Design review of a minibinder against deoxyribose-phosphate aldolase

The target is deoxyribose-phosphate aldolase from Bacteria candidate phyla.

Target sequence: MKDINQYIDQTILRPDATRGEILAFLEGVSEHRFFAAVVNPCWVPIAASSLSKGIKICSVVGFPLGASSTNTKVFAAEDLVQMGCHEIDMVMNIGKLKDKDFKYVGQEIKAVAKACQGRVVKVIIETCLLTRDEKIAAAKLITENGAHFVKTSTGFSREGAKVEDVRLLRSTVGSDFGVKASGGVRTYAEAVQFIKVGANRIGTSSGAAIMSETQHS

Starting binder sequence: MPLSKEAEERLKELGFTEEERKALNERFEKSPSEYWEYLRELMKEKGLKVPPREQIGNFLSSP

The predicted pose of the binder on its target:
């Protein structure tokens, strides 16, 4: 697949990552020219000063549980914007979605989108915790409330991206909306398969391994 | 909250008038979804190529 690096959000979200590990990670992102680097919030300033020009900085809000209050998520989004993030991945409130409290879930997405001041907002639904109908309901709320992507998984739950879930999300949100597959994407073949069924972004920590496979073909 | 300074500068570069930019910010503050639809229509009227929804935030924030 041509230019697969431009589909990749290369990711380091381990809670125990050190400054030295973050710097080495950022060097690798610049070397491969991945679309974005995804780091925890405290590392955004270092990413902003270290990445090659044109590479996007992404961080996370309400991650990974989605259960912080709306006001806390809004403040966190504002903080990331001020630090220089181009993209923000928030986790949806999964429990409120299961309660069918669609007003709460929709208003929270809208509030975070406003806090991001027009920057890209991706909403993680944690597909492995949802039924099919809940995935559809969540994806619709996301399209309706100012976000730019629906994203499958945090990578911190029982399961990650599934082909059938990406296909379902693409079908639900239509062609003019983002779908990000994440969680357990480790190989070139997996990444290509997710893109073929509708993902336009891949979240992975295995981007270097994926790129090495393109060099052997 | 209004659109970022970077988005404001990009809109100026694309030929959006002060009145158009003010209207875009007002819509964004009320409803980010309605903002996108209004922006899309203005871009079409100006003969601009409309980027996909998922790219608009980066399109407006990159020089």
């Amino acid at each position: 697949m041509k230019d697969i690096n431009q589909y990749i959000d290369q990711t380091i979200l381990r809670p125990d990552a050190t400054r030295g590990e973050i710097l080495a990670f950022l060097e690798g992102v610049s070397e491969h020219r991945f679309f974005a680097a995804v780091v925890n919030p405290c590392w955004v300033p270092i990413a902003a000063s270290s990445l090659s020009k044109g590479i996007k900085i992404c961080s996370v809000v309400g991650f990974p549980l989605g259960a912080s209050s709306t006001n806390t998520k809004v403040f966190a989004a504002e903080d990331l914007v001020q630090m220089g993030c181009h993209e923000i991945d928030m986790v949806m409130n999964i429990g409120k979605l299961k309660d069918k409290d669609f007003k709460y879930v929709g208003q929270e997405i809208k509030a975070v989108a406003k806090a991001c001041q027009g920057r890209v907002v991706k909403v993680i639904i944690e597909t492995c915790l949802l039924t099919r109908d809940e995935k559809i309901a969540a994806a619709k709320l996301i399209t309706e409330n100012g976000a730019h992507f629906v994203k499958t998984s945090t990578g911190f739950s029982r399961e990650g991206a599934k082909v059938e879930d990406v296909r379902l999300l693409r079908s639900t949100v239509g062609s003019d909306f983002g779908v990000k597959a994440s969680g357990g994407v480790r190989t070139y073949a997996e990444a290509v398969q997710f893109i073929k069924v509708g993902a336009n972004r891949i979240g992975t920590s295995s981007g270097a391994a994926i790129m090495s496979e393109t060099q052997h073909s | 909250m209004p659109l970022s300074k970077e988005a404001e500068e990009r809109l100026k570069e694309l030929g959006f008038t002060e009145e158009e930019r003010k209207a875009l910010n007002e819509r964004f503050e009320k409803s980010p979804s309605e903002y996108w639809e209004y922006l899309r229509e203005l871009m079409k009227e100006k003969g601009l190529k409309v980027p996909p929804r998922e790219q608009i935030g980066n399109f407006l924030s990159s020089p």

All structures and binding effects described here are computed, not measured.

The first variant is p.Glu6Gln + p.Glu54Thr. Binder Glu6, in helix 1, forms a salt bridge with target Arg119, while loop residue Glu54 lies against target Phe149, Phe177 and Gly178 and hydrogen-bonds to Asn200, close to acidic Asp176. Predicted affinity goes down, so the starting design remains the template. No reliable pose emerges; losing the salt bridge may outweigh any relief of charge repulsion.

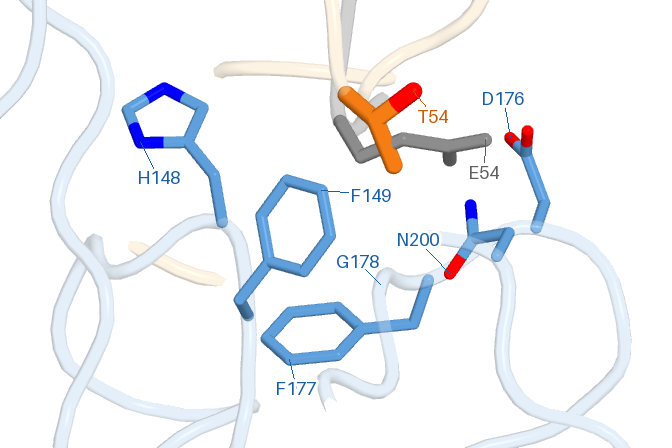
Edit p.Glu54Thr near target Phe149, Asp176 and Asn200, with the old side chain gray, the new one orange and target residues blue. Each close-up shows one of several predicted models, with close polar atoms joined by dashes; only those that persist from model to model count as bonds in the text.

Variant p.Ser31Glu changes a loop serine with no stable target contact. It is predicted to weaken binding. The binder's placement becomes uncertain, so contacts offer no explanation.

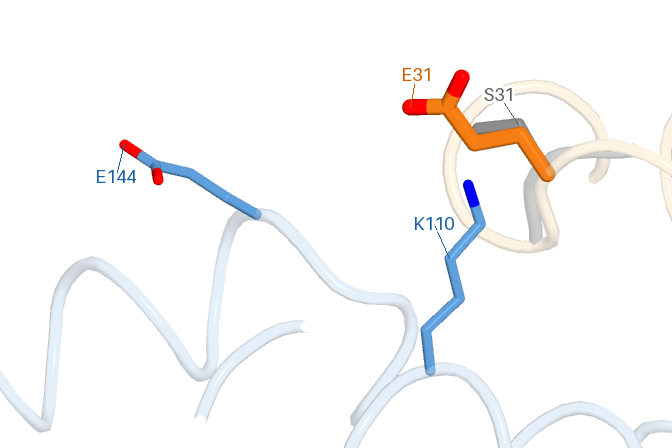
Edit p.Ser31Glu, overlaid on the template pose, with target Lys110 and Glu144.

In p.Glu41Lys + p.Glu54Asp, one edit reverses a helix 3 charge with no lasting target contact, and the other shortens the acid beside target Asp176. The computed change in binding is a decrease. There is no dependable pose, though aspartate plausibly preserves the repulsion.

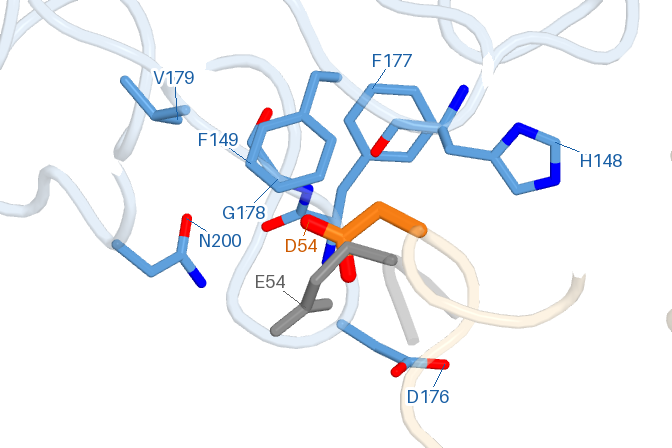
Edit p.Glu54Asp, overlaid on the template pose, with target Phe149, Asp176 and Asn200.

Variant p.Pro2Ile replaces a loop proline that grazes target Gln117. Modelled affinity drops. The complex is poorly defined, and the loss of proline's backbone rigidity is one possible cause.

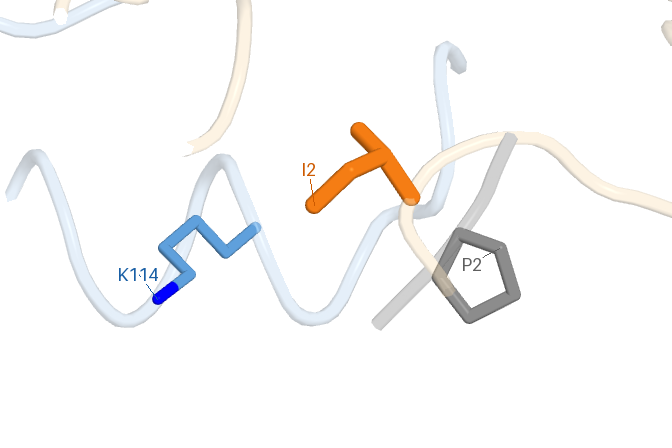
Edit p.Pro2Ile with target Lys114.

Variant p.Lys30Asp + p.Gly57Asn alters two marginal contacts: the helix 2 lysine brushes target Lys110 and Lys114, and the helix 4 glycine brushes target Gly118 and Val120. The pair is predicted to weaken binding. No trustworthy pose results. An acid near lysines looks attractive, but its effect cannot be separated from that of enlarging the glycine.

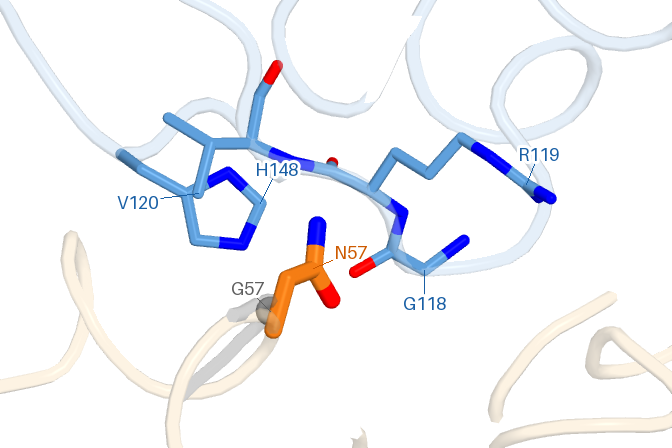
Edit p.Gly57Asn, overlaid on the template pose, with target Gly118, Arg119 and Val120.

In p.Glu29Lys + p.Ser62Ile, the old helix 2 glutamate hydrogen-bonds through its backbone to target Lys114, and the loop serine hydrogen-bonds to target Lys56. Computed binding decreases. The pose is unresolved, but the new lysine may repel target Lys114, and isoleucine has no hydroxyl to offer.

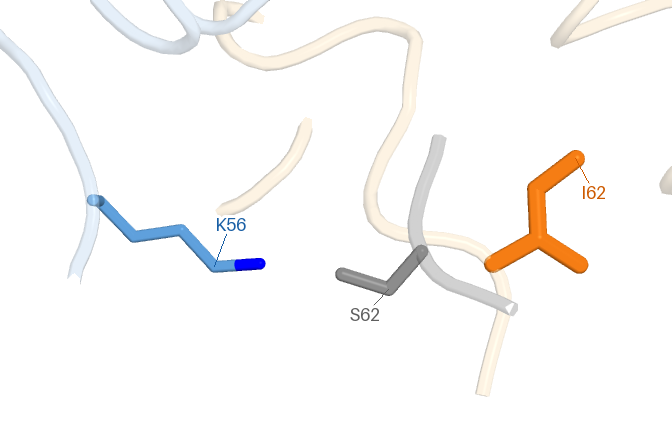
Edit p.Ser62Ile, overlaid on the template pose, with target Lys56.

Variant p.Lys30Trp puts a bulky aromatic where lysine lightly touches target Lys110 and Lys114. Predicted affinity falls. Without a reliable pose, the cause stays open.

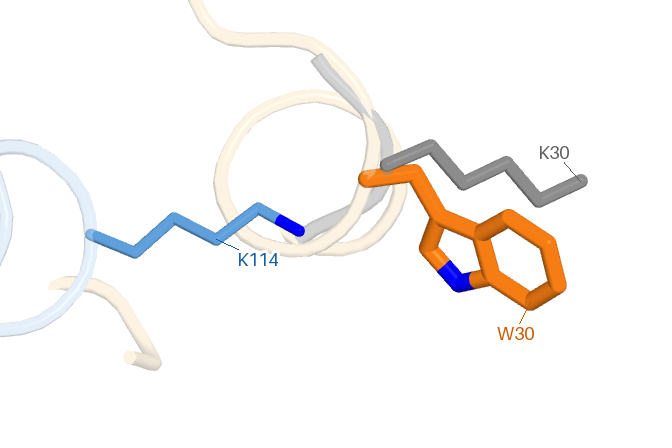
Edit p.Lys30Trp, overlaid on the template pose, with target Lys114.

Variant p.Ser33Asn + p.Glu54His replaces a helix 3 serine, hydrogen-bonded to the backbone of target Glu144 and Gly146, and the acid beside target Asp176. It is predicted to strengthen binding greatly and becomes the template. Binder Asn33 adds a bond to the backbone of target Thr143 and rests on Glu144. Binder His54 lies against target Phe149, Phe177, Gly178 and Asn200, and both it and binder Arg53 gain backbone-to-backbone bonds with target Asp176. Removing the negative charge probably lets this loop settle, although either edit could supply the gain.

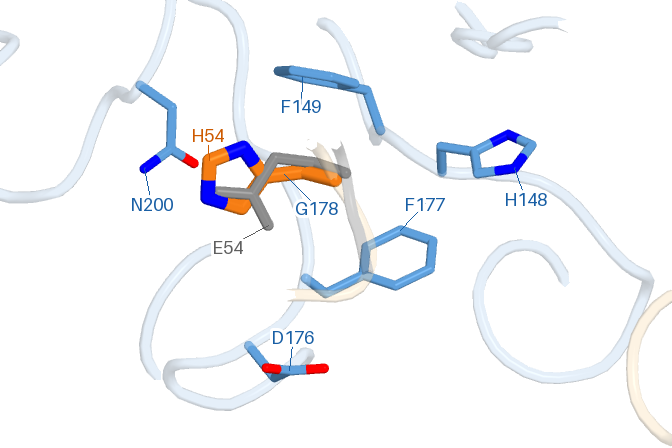
Edit p.Glu54His with target Phe149, Asp176, Phe177 and Asn200.

Variant p.Phe28Tyr + p.His54Ala trims that histidine and adds a hydroxyl to a helix 2 ring resting on target Lys114, Gln117 and Gly118. The computed change in binding is a large decrease. No convincing pose remains, plausibly because alanine cannot replace the histidine's packing, though the tyrosine may contribute.

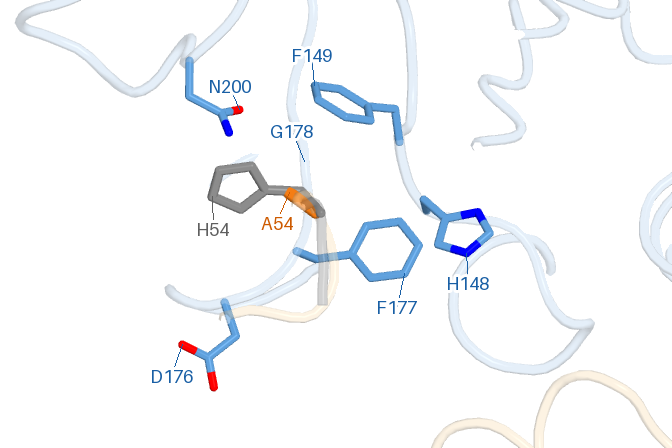
Edit p.His54Ala with target Phe149, Gly178 and Asn200.

Variant p.Met1Gln + p.Leu3Ile changes the N-terminal loop, where methionine contacts target Glu78, Lys114 and Gln117, and leucine skims target Gln117 and Gly118. Predicted affinity goes up, and both edits join the template. Binder Gln1 hydrogen-bonds to target Glu78 and contacts Lys114 and Ala115, while binder Ile3 settles against target Gln117. A closer fit here may outweigh binder Asn33 losing its bonds to target Thr143 and Gly146.

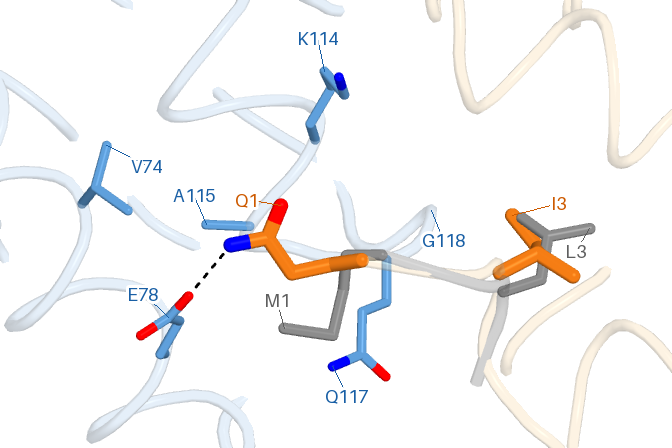
Edits p.Met1Gln + p.Leu3Ile with target Glu78, Lys114, Ala115 and Gln117.

In p.Phe28Tyr + p.Arg53Leu, the old phenylalanine rests on target Lys114 and Gln117. The loop arginine bonds to the backbone of target Ala147 and lies along His148, Asp176 and Phe177. The pair is predicted to weaken binding greatly. Binder Tyr28 gains bonds to the backbone of target Ala113 and Lys114, but binder Leu53 loses target Ala147 and His148. Arginine's reach and polar tip probably matter, although both variants containing this tyrosine fare badly.

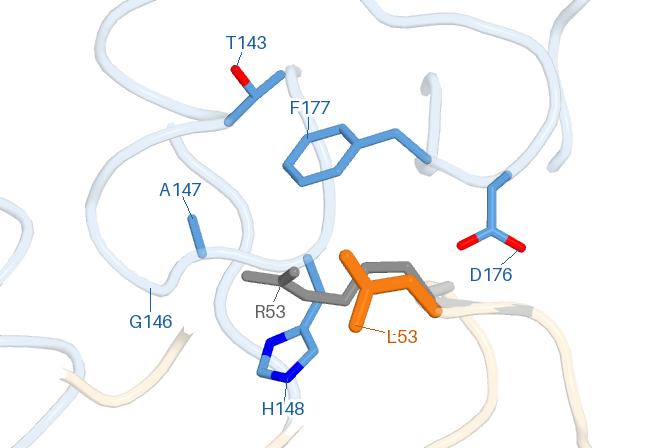
Edit p.Arg53Leu with target Ala147, His148, Asp176 and Phe177.

Variant p.Ser4Phe + p.His54Asp changes two loop residues whose backbones pair with target Gln117 and Asp176, respectively. Computed binding decreases sharply. Both backbone bonds disappear, although binder Phe4 contacts target Gln117 and Gly118, and binder Asp54 bonds to target Asn200. Lost backbone pairing and renewed charge repulsion are likely causes.

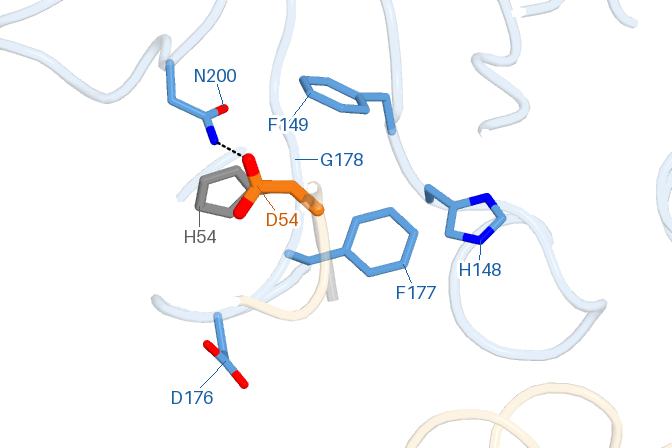
Edit p.His54Asp with target Phe149, Asp176 and Asn200.

Variant p.Arg40Ala removes a helix 3 side chain that forms a salt bridge with target Asp176. Modelled affinity rises, and the edit enters the template. The alanine makes no stable contact, binder Arg53 loses some contact with target Asp176, and binder Gln1 loses its bond to target Glu78. These losses do not explain the gain; perhaps immobilizing and desolvating the arginine costs more than its bridge returns.

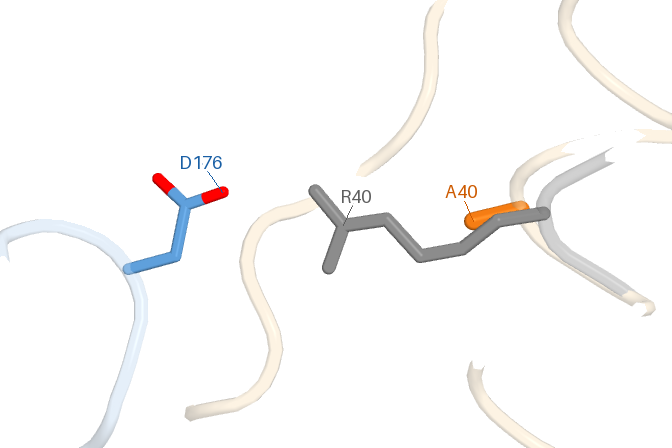
Edit p.Arg40Ala with target Asp176.

In p.Asn33Arg + p.His54Glu, the template's asparagine rests on target Glu144 and Asn145, and its histidine on target Phe149, Gly178 and Asn200. The pair is predicted to weaken binding greatly. The pose becomes unreliable, consistent with an acid again facing target Asp176, though the long arginine may also fit poorly.

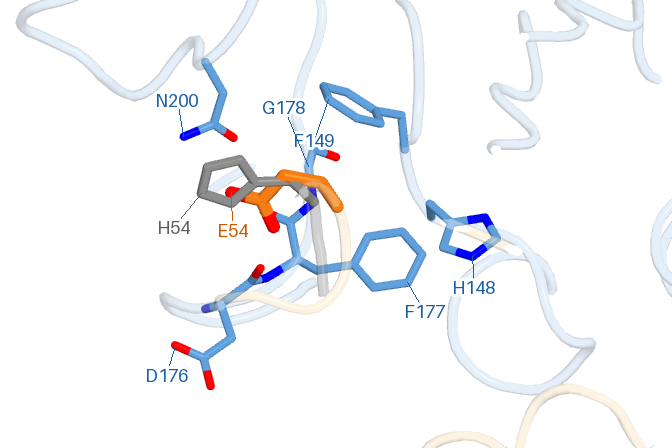
Edit p.His54Glu, overlaid on the template pose, with target Phe149, Asp176 and Asn200.

Variant p.Gln1Met + p.Ile3Leu restores the original N-terminus, where glutamine now only grazes target Lys114 and Gln117 and isoleucine sits against Gln117. The computed change in binding is a large decrease. Methionine contacts target Glu78, Lys114 and Ala115, but leucine scarcely reaches Gln117, and binder Pro52 loses its packing against target Asp176. The β-branched isoleucine may hold the terminus better, though neither edit is tested alone.

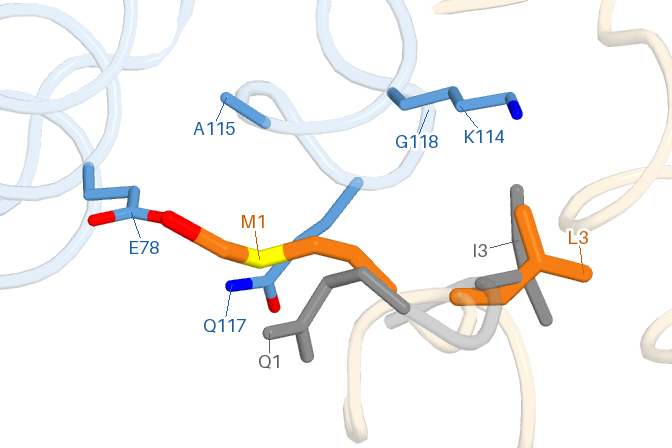
Edits p.Gln1Met + p.Ile3Leu with target Glu78, Lys114 and Gln117.

Variant p.Asn33Thr + p.Pro52Glu replaces the asparagine on target Glu144 and Asn145 and a loop proline against target Asp176. Predicted affinity falls steeply. No dependable pose emerges; glutamate may both loosen the loop and repel the aspartate, while threonine may suit the helix poorly.

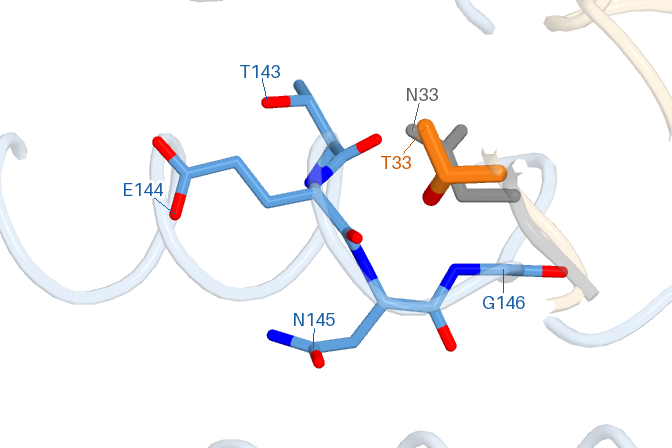
Edit p.Asn33Thr, overlaid on the template pose, with target Glu144 and Asn145.

Variant p.His54Tyr + p.Pro63Tyr enlarges the ring on target Phe149, Gly178 and Asn200 and replaces the terminal proline, which brushes target Lys56. It is predicted to weaken binding. Binder Tyr54 keeps the histidine's contacts and adds target Phe177, while binder Tyr63 lies against target Gly54 and Lys56. Binder Asn33 also regains its bonds to target Thr143 and Gly146 but leaves Asn145. With so much retained or added, the contacts do not explain the decline.

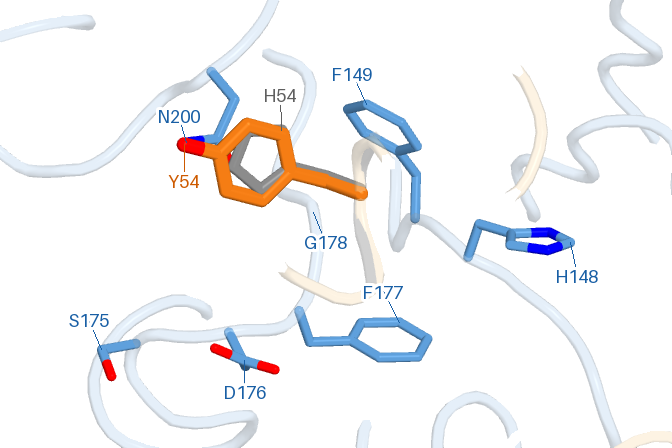
Edit p.His54Tyr with target Phe149, Phe177 and Asn200.

In p.Gln1Met + p.Glu29Phe, the old glutamine skims target Lys114 and Gln117, and the glutamate's backbone bonds to target Lys114. Computed binding decreases sharply. That bond survives and methionine hardly touches the target, so the contacts reveal little. The glutamate may provide longer-range attraction to the target's lysines, which would also fit the result with p.Glu29Lys.

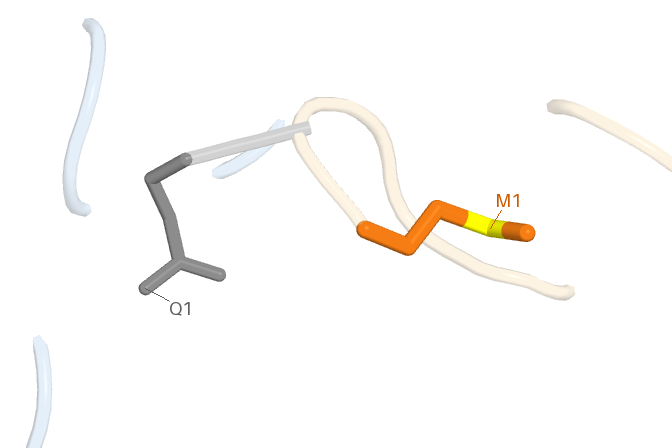
Edit p.Gln1Met, with the template overlaid on the new pose and no target residue close enough to draw.

The best design carries p.Met1Gln + p.Leu3Ile + p.Ser33Asn + p.Arg40Ala + p.Glu54His. Its interface is confidently modelled, and it is predicted to bind far better than the start.

Final sequence: QPISKEAEERLKELGFTEEERKALNERFEKSPNEYWEYLAELMKEKGLKVPPRHQIGNFLSSP

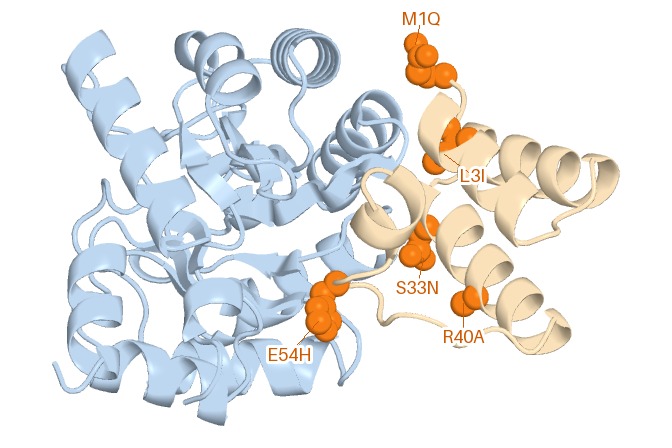
The whole final complex, with the target pale blue, the binder pale orange and side chains that differ from the start as orange spheres.

The predictions favor a binder loop of Pro52, Arg53 and His54 that pairs its backbone with target Asp176. The arginine reaches target Ala147 and His148, and the compact histidine ring covers target Phe149, Gly178 and Asn200. Variants that put acids in this loop consistently fare worse, although its positions are only ever edited alongside others. At binder position 40, alanine is preferred to a salt-bridging arginine.

Elsewhere, the favored binder has Gln1 with Ile3, and the Ser4 backbone paired with target Gln117. It keeps nonpolar Phe28 and Pro32 and acidic Glu29 around target Lys114, Asn33 against target Glu144, and Trp36 on target Gly118 and His148. Binder Glu6, Asn58 and Ser62 supply polar partners for target Arg119, Glu87 and Lys56, respectively, though binder positions 32, 36 and 58 are untested. The predictions discourage adding bulky aromatics at the positions tried, and they do not reward extra hydrogen bonds or packing for their own sake.